Biochemist: The target is a DUF3455 domain-containing protein from Burkholderia: HDATVPDSLRGAHAEAWQETLMAVGDQVYRCRRVPAQAADTPGASAGDTLRWLPYGPEATLVDARGRSVGALTPGRYFLAHDGSFAVGKTEAATIVDASALPWVRYTIAASTRARGGRDGRMTRVSTVIRINTRGGLPASDSCRLEGTQLYVPYFATYLVYRPAAAAR

The starting nanobody is: QVQLQESGGGLVQPGGSLRLSCAASGFTLDGGLMSWVRQAPGEGREWVSSILLEIGSTYYADSVKGRFTIARDNVKNTLYLLMDSLKSDDTAVYYCARIDSPDSDLSWGQGTQVTVSS

Structural biologist: All structures and effects of edits here are inferred from computational predictions, not measured.

Biochemist: What does I55Y/P102D do to the binder?

Structural biologist: Binder Ile55 rests against target Tyr55 and Gln149, while Pro102 grazes target Lys89. The pair is computed to be unfavorable. The new tyrosine meets target Val28 and Gln149, and binder Ile99 loses its backbone hydrogen bond to target Tyr77. Either edit could be responsible.

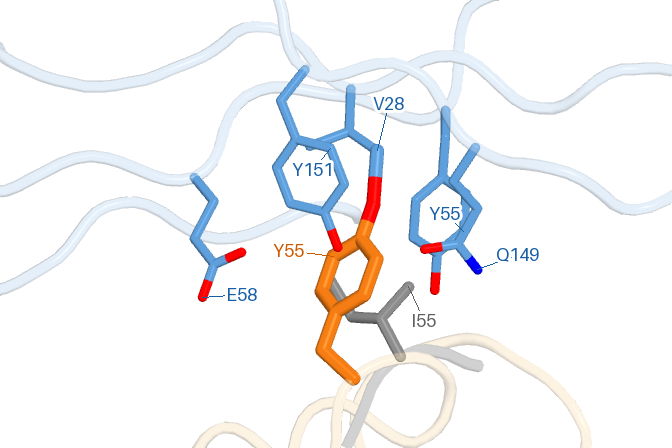
I55Y near target Val28, Tyr55 and Gln149, with the old side chain gray, the new orange and target residues blue. Here and below, any dashes link polar atoms that lie close in one sampled model; the text counts only contacts that most of the models share.

Biochemist: And E54D/Y59N, in CDR2?

Structural biologist: Glu54 touches target Arg30 and hydrogen-bonds to target Tyr55. Tyr59 hydrogen-bonds to the target's Glu58 and covers its Ala71, Thr73 and Leu79. This candidate is predicted to impair binding severely. No reliable pose emerges to show which edit matters.

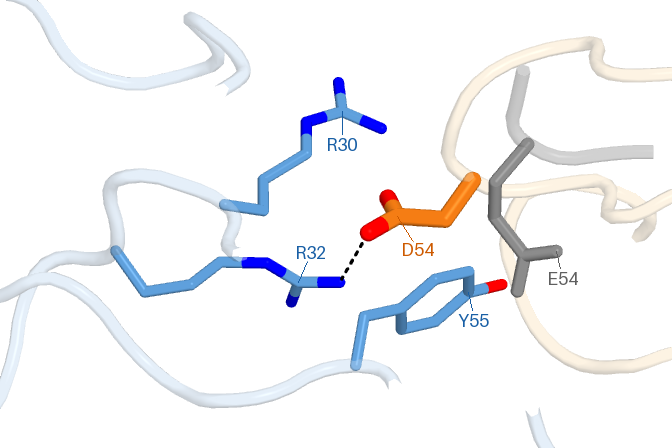
E54D beside target Arg30, Arg32 and Tyr55.

Biochemist: What about L33D, in CDR1?

Structural biologist: Leu33 lies against target Tyr77. Aspartate is computed to be strongly unfavorable. The binder's placement becomes uncertain, perhaps because a short, charged side chain cannot reproduce leucine's fit against the ring.

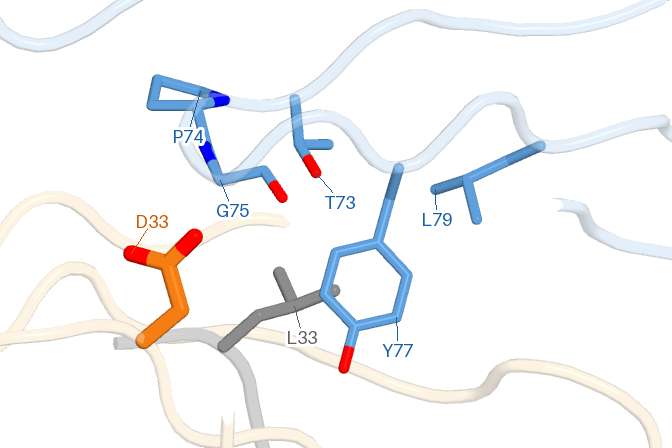
L33D near target Thr73, Tyr77 and Leu79.

Biochemist: How does L33V/L52Y fare?

Structural biologist: These leucines contact target Tyr77 and Pro74, respectively. Replacing both is predicted to impair binding greatly. One side chain shrinks and the other grows, but without a dependable pose their effects cannot be separated.

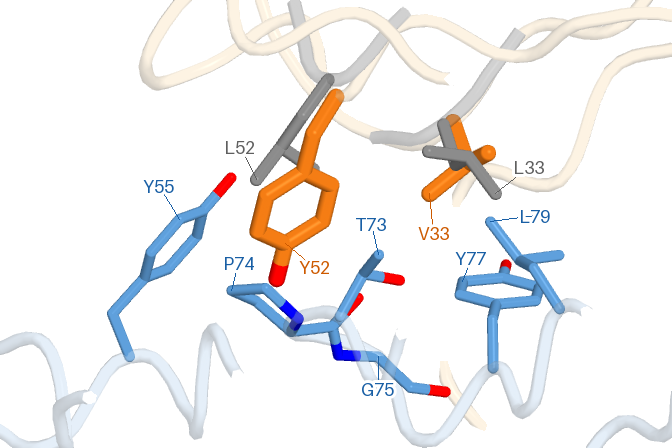
L33V/L52Y overlaid on the parent's pose, near target Pro74 and Tyr77.

Biochemist: What happens with Y59H?

Structural biologist: Tyr59 spans target Glu58, Ala71, Thr73 and Leu79. Histidine is computed to be highly unfavorable. No convincing complex forms; the smaller, more polar ring probably cannot both reach the glutamate and cover that patch.

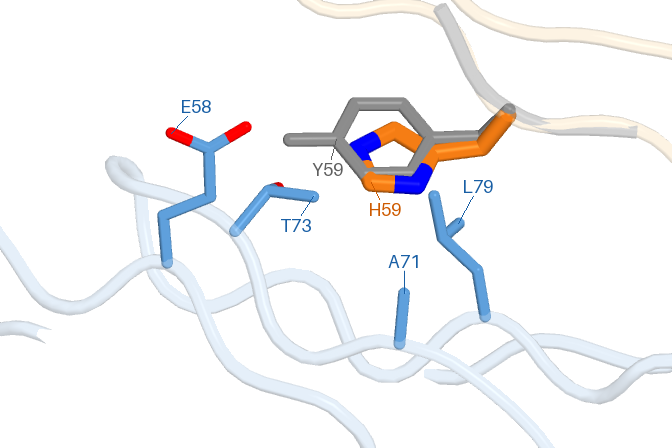
Y59H overlaid on the parent's pose, with target Glu58, Ala71, Thr73 and Leu79.

Biochemist: And E54L/S101D?

Structural biologist: Glu54 contacts target Arg30 and Tyr55, whereas Ser101 in CDR3 has no consistent partner. Predicted binding is essentially unchanged, so the parent stays. Leu54 only brushes target Gln149, and Asp101 finds no lasting contact, suggesting that the glutamate's interactions bring little net benefit.

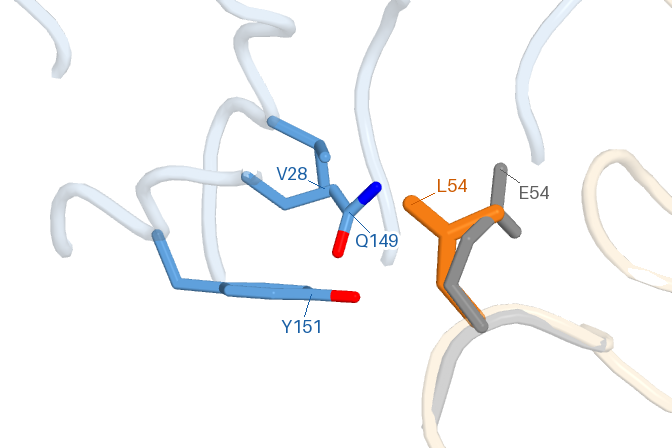
E54L with the parent overlaid on the new pose, near target Val28, Gln149 and Tyr151.

Biochemist: What about two aromatics, L33F/E54W?

Structural biologist: Leu33 sits on target Tyr77, and Glu54 on target Arg30 and Tyr55. Together the edits are predicted to impair binding sharply. Crowding is plausible, though there is no trustworthy pose to confirm it.

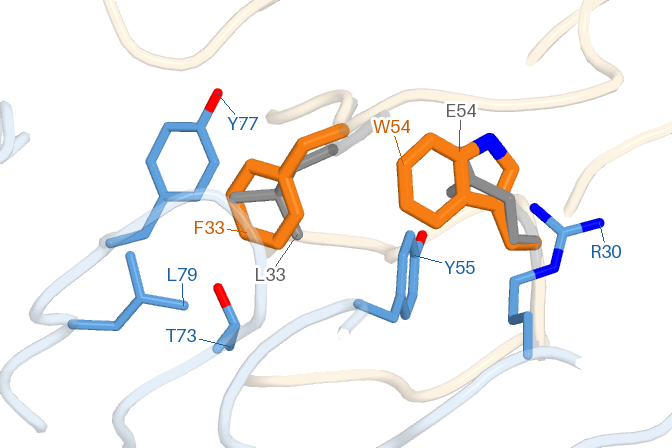
L33F/E54W overlaid on the parent's pose, near target Arg30, Tyr55 and Tyr77.

Biochemist: And L33V/S101V?

Structural biologist: Of the original residues, only Leu33 has a regular partner, target Tyr77. The candidate is computed to be very unfavorable, and its pose is unresolved. Both candidates containing L33V suffer, hinting that valine is too short, although neither isolates that edit.

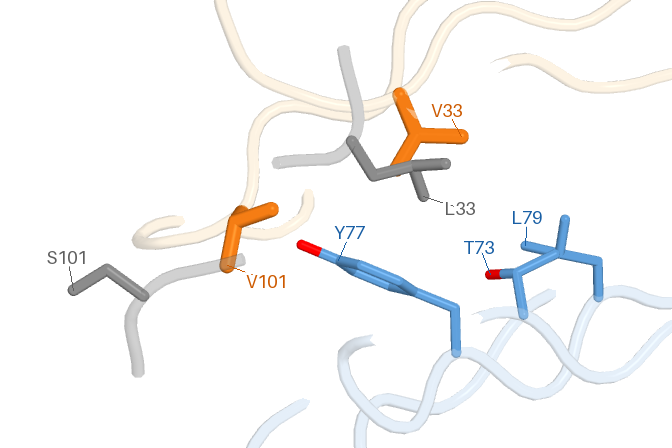
L33V/S101V with target Thr73, Tyr77 and Leu79.

Biochemist: What does Y59F do?

Structural biologist: It removes the hydroxyl from the tyrosine that hydrogen-bonds to target Glu58. This is predicted to impair binding, though less than histidine. Phenylalanine retains only the contact with target Ala71, so the hydroxyl probably helps position the ring.

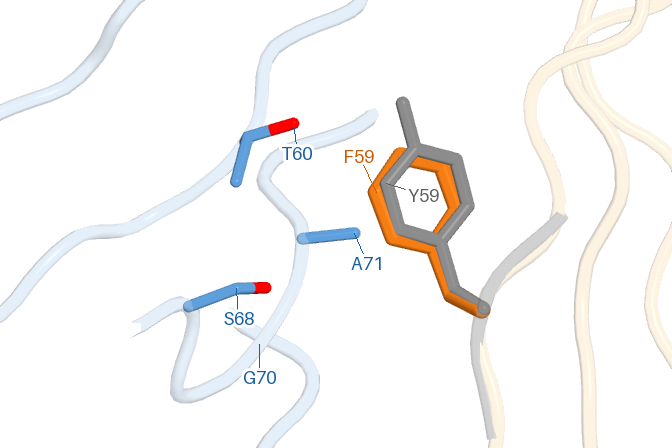
Y59F with the parent overlaid on the new pose, near target Thr60, Gly70 and Ala71.

Biochemist: And Y59Q?

Structural biologist: Again the contacts at stake are target Glu58, Ala71, Thr73 and Leu79. Glutamine is computed to be strongly unfavorable, leaving no reliable placement. It can donate a hydrogen bond, but presumably cannot replace the broad aromatic surface.

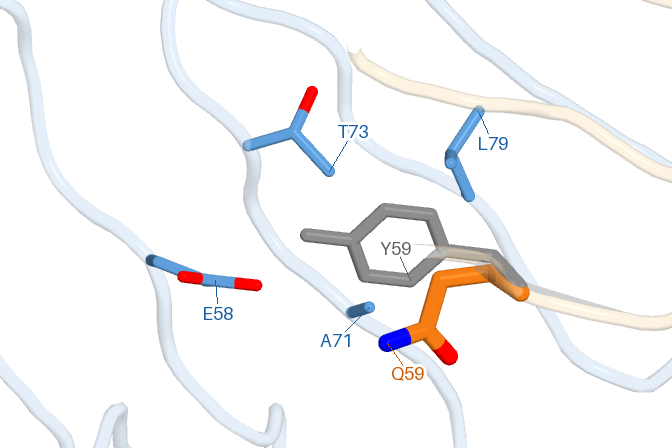
Y59Q overlaid on the parent's pose, near target Glu58, Thr73 and Leu79.

Biochemist: What about E54D alone?

Structural biologist: Glu54 hydrogen-bonds to target Tyr55 and touches target Arg30 without a salt bridge. Shortening it is predicted to improve binding, and this candidate becomes the parent. Asp54 keeps the hydrogen bond and gains that salt bridge, perhaps through a better-placed carboxylate. This points to Y59N as the problem in the earlier pair.

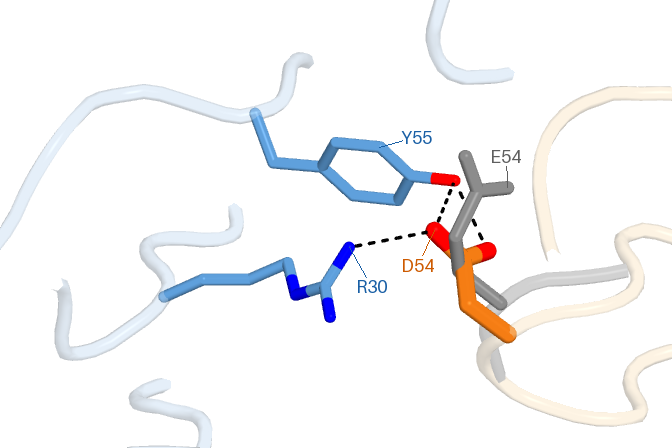
E54D beside target Arg30 and Tyr55.

Biochemist: How does D54S compare?

Structural biologist: Asp54 engages target Arg30 and Tyr55. Serine is computed to be highly unfavorable. It loses both partners and merely grazes target Gln149, while binder Tyr59 leaves target Leu79. Leucine also lacks those partners yet is tolerated, so their loss is an incomplete explanation.

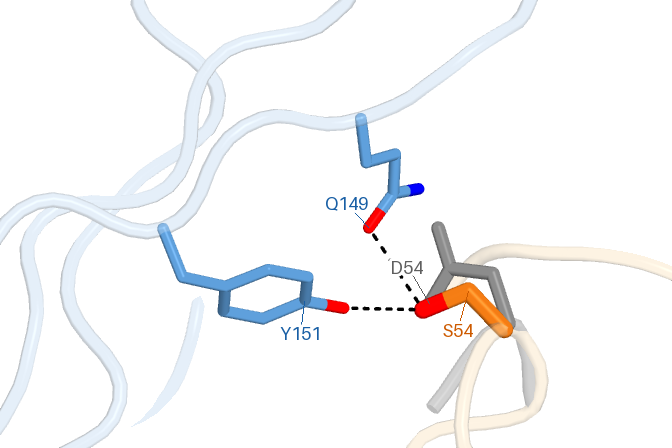
D54S with the parent overlaid on the new pose, near target Gln149 and Tyr151.

Biochemist: And I99M/D100P, in CDR3?

Structural biologist: Ile99 leans on target Tyr77; Asp100 has no stable contact. The pair is computed to be favorable, and both edits carry forward. Met99 keeps the same partner, and Pro100 has none consistently here. Methionine may fit better or proline may stiffen the loop, but the contacts do not settle it.

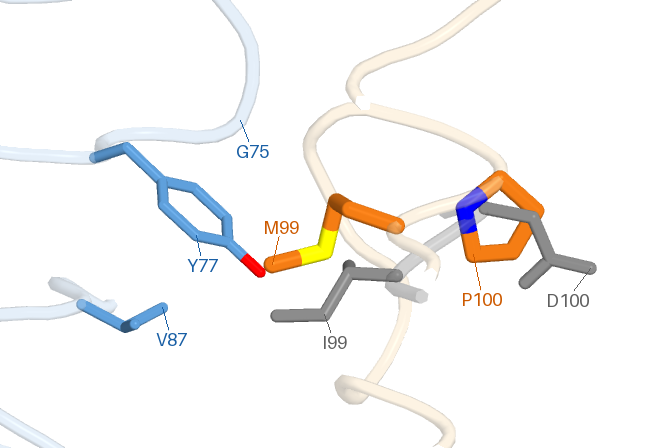
I99M/D100P near target Gly75, Tyr77 and Val87.

Biochemist: What does L52N do?

Structural biologist: In this parent, Leu52 lies against target Tyr55 and Pro74. Asparagine is predicted to improve binding, giving a new parent. It hydrogen-bonds to target Thr73 and the backbone of target Pro74, so a small amide seems to satisfy polar groups that leucine cannot. Binder Asp54 meanwhile trades its salt bridge with target Arg30 for a backbone hydrogen bond.

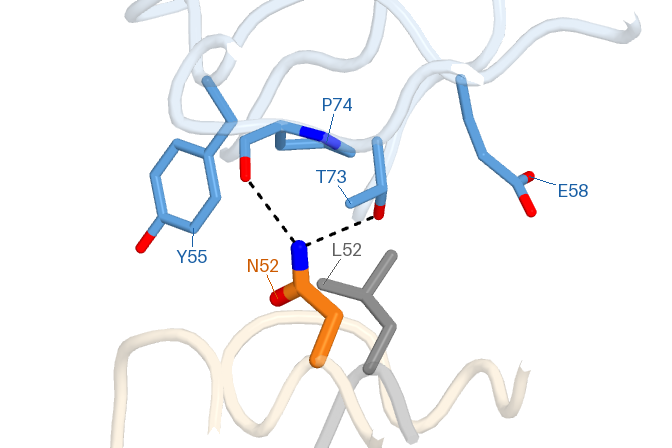
L52N among target Tyr55, Glu58, Thr73 and Pro74.

Biochemist: And I55S?

Structural biologist: Ile55 now nestles against target Glu58 and Pro74. The edit is predicted to impair binding severely. Serine only skims target Glu58 and Tyr151, and binder Asn52 loses its hydrogen bonds, suggesting that isoleucine's shape keeps CDR2 seated.

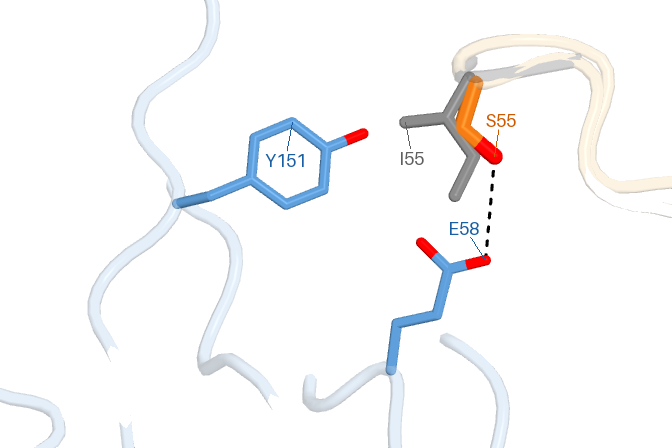
I55S with the parent overlaid on the new pose, near target Glu58 and Tyr151.

Biochemist: What about D54P?

Structural biologist: Asp54 now makes backbone hydrogen bonds with target Arg30 and Gln149 and touches target Tyr55. Proline is computed to be about neutral and is not kept. It preserves the latter two contacts, so charge appears dispensable in this parent.

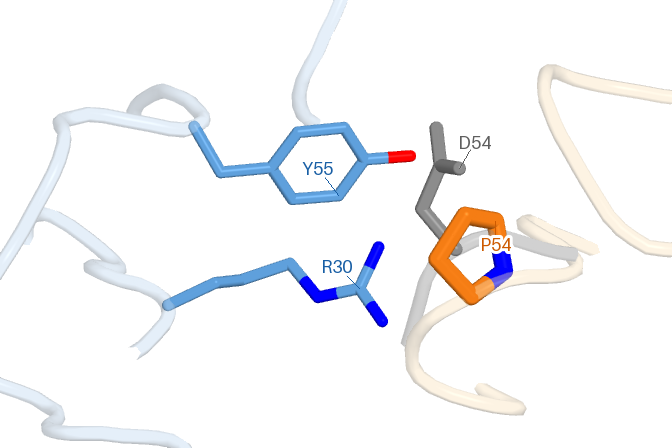
D54P beside target Arg30 and Tyr55.

Biochemist: How does N52Y fare?

Structural biologist: Asn52 hydrogen-bonds to target Thr73 and Pro74. Tyrosine is computed to be very unfavorable. Those bonds give way to ring contacts with target Tyr55 and Pro74, and the binder shifts, probably to accommodate the bulk.

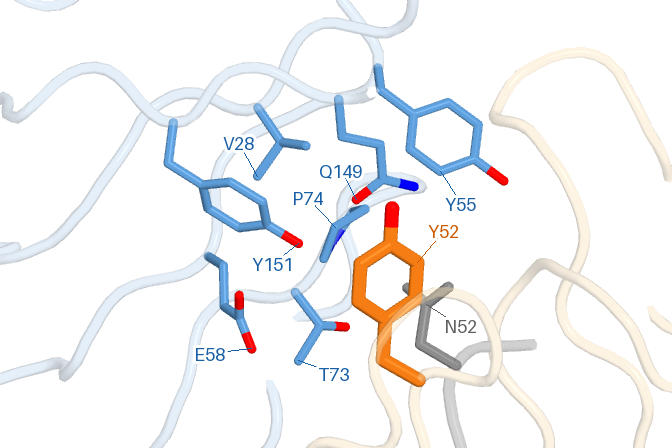
N52Y near target Tyr55, Thr73 and Pro74.

Biochemist: And S57G?

Structural biologist: Ser57 makes only glancing contact with target Glu58 and Thr73. Predicted binding hardly changes, and the parent stays. Glycine still brushes the glutamate, so the serine side chain seems to contribute little.

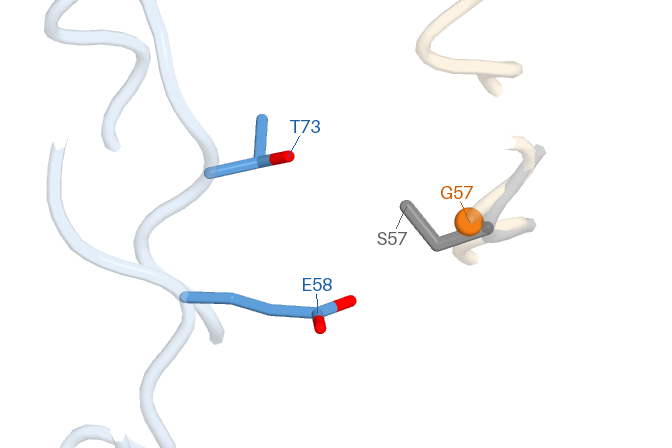
S57G near target Glu58 and Thr73.

Biochemist: Which candidate ranks highest overall?

Structural biologist: The one carrying L52N/E54D/I99M/D100P, which is predicted to improve binding greatly over the start: QVQLQESGGGLVQPGGSLRLSCAASGFTLDGGLMSWVRQAPGEGREWVSSINLDIGSTYYADSVKGRFTIARDNVKNTLYLLMDSLKSDDTAVYYCARMPSPDSDLSWGQGTQVTVSS

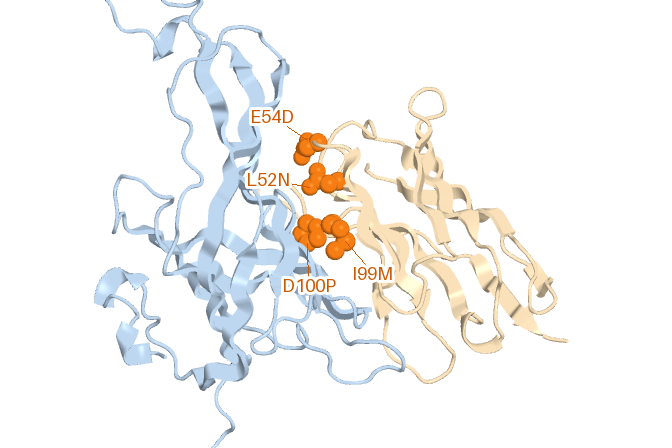
The final complex, with the target pale blue, the binder pale orange and side chains differing from the start as orange spheres.

Biochemist: What does this target want from a binder?

Structural biologist: In CDR2, the predictions favor Tyr59, with both ring and hydroxyl, across target Glu58, Ala71, Thr73 and Leu79. They also favor a small amide at 52 for target Thr73 and Pro74, supported by isoleucine at 55. Aspartate suits position 54, against target Tyr55, although proline does about as well alongside Asn52.

Target Tyr77 takes hydrophobic partners, binder Leu33 and Met99. In the final model, binder Pro100 also makes a backbone hydrogen bond to it and touches target Val87. The framework contributes too, though no edit tests it: Trp47 covers target Leu79, Gly83 and Phe85, Asp62 meets target His81, and Asp89 forms a salt bridge with target Arg115.

For the binder, the predictions argue against replacing Tyr59, placing aspartate at 33, tyrosine at 52, or serine at 54 or 55. Valine and phenylalanine at 33 also look risky, though they appear only alongside other edits.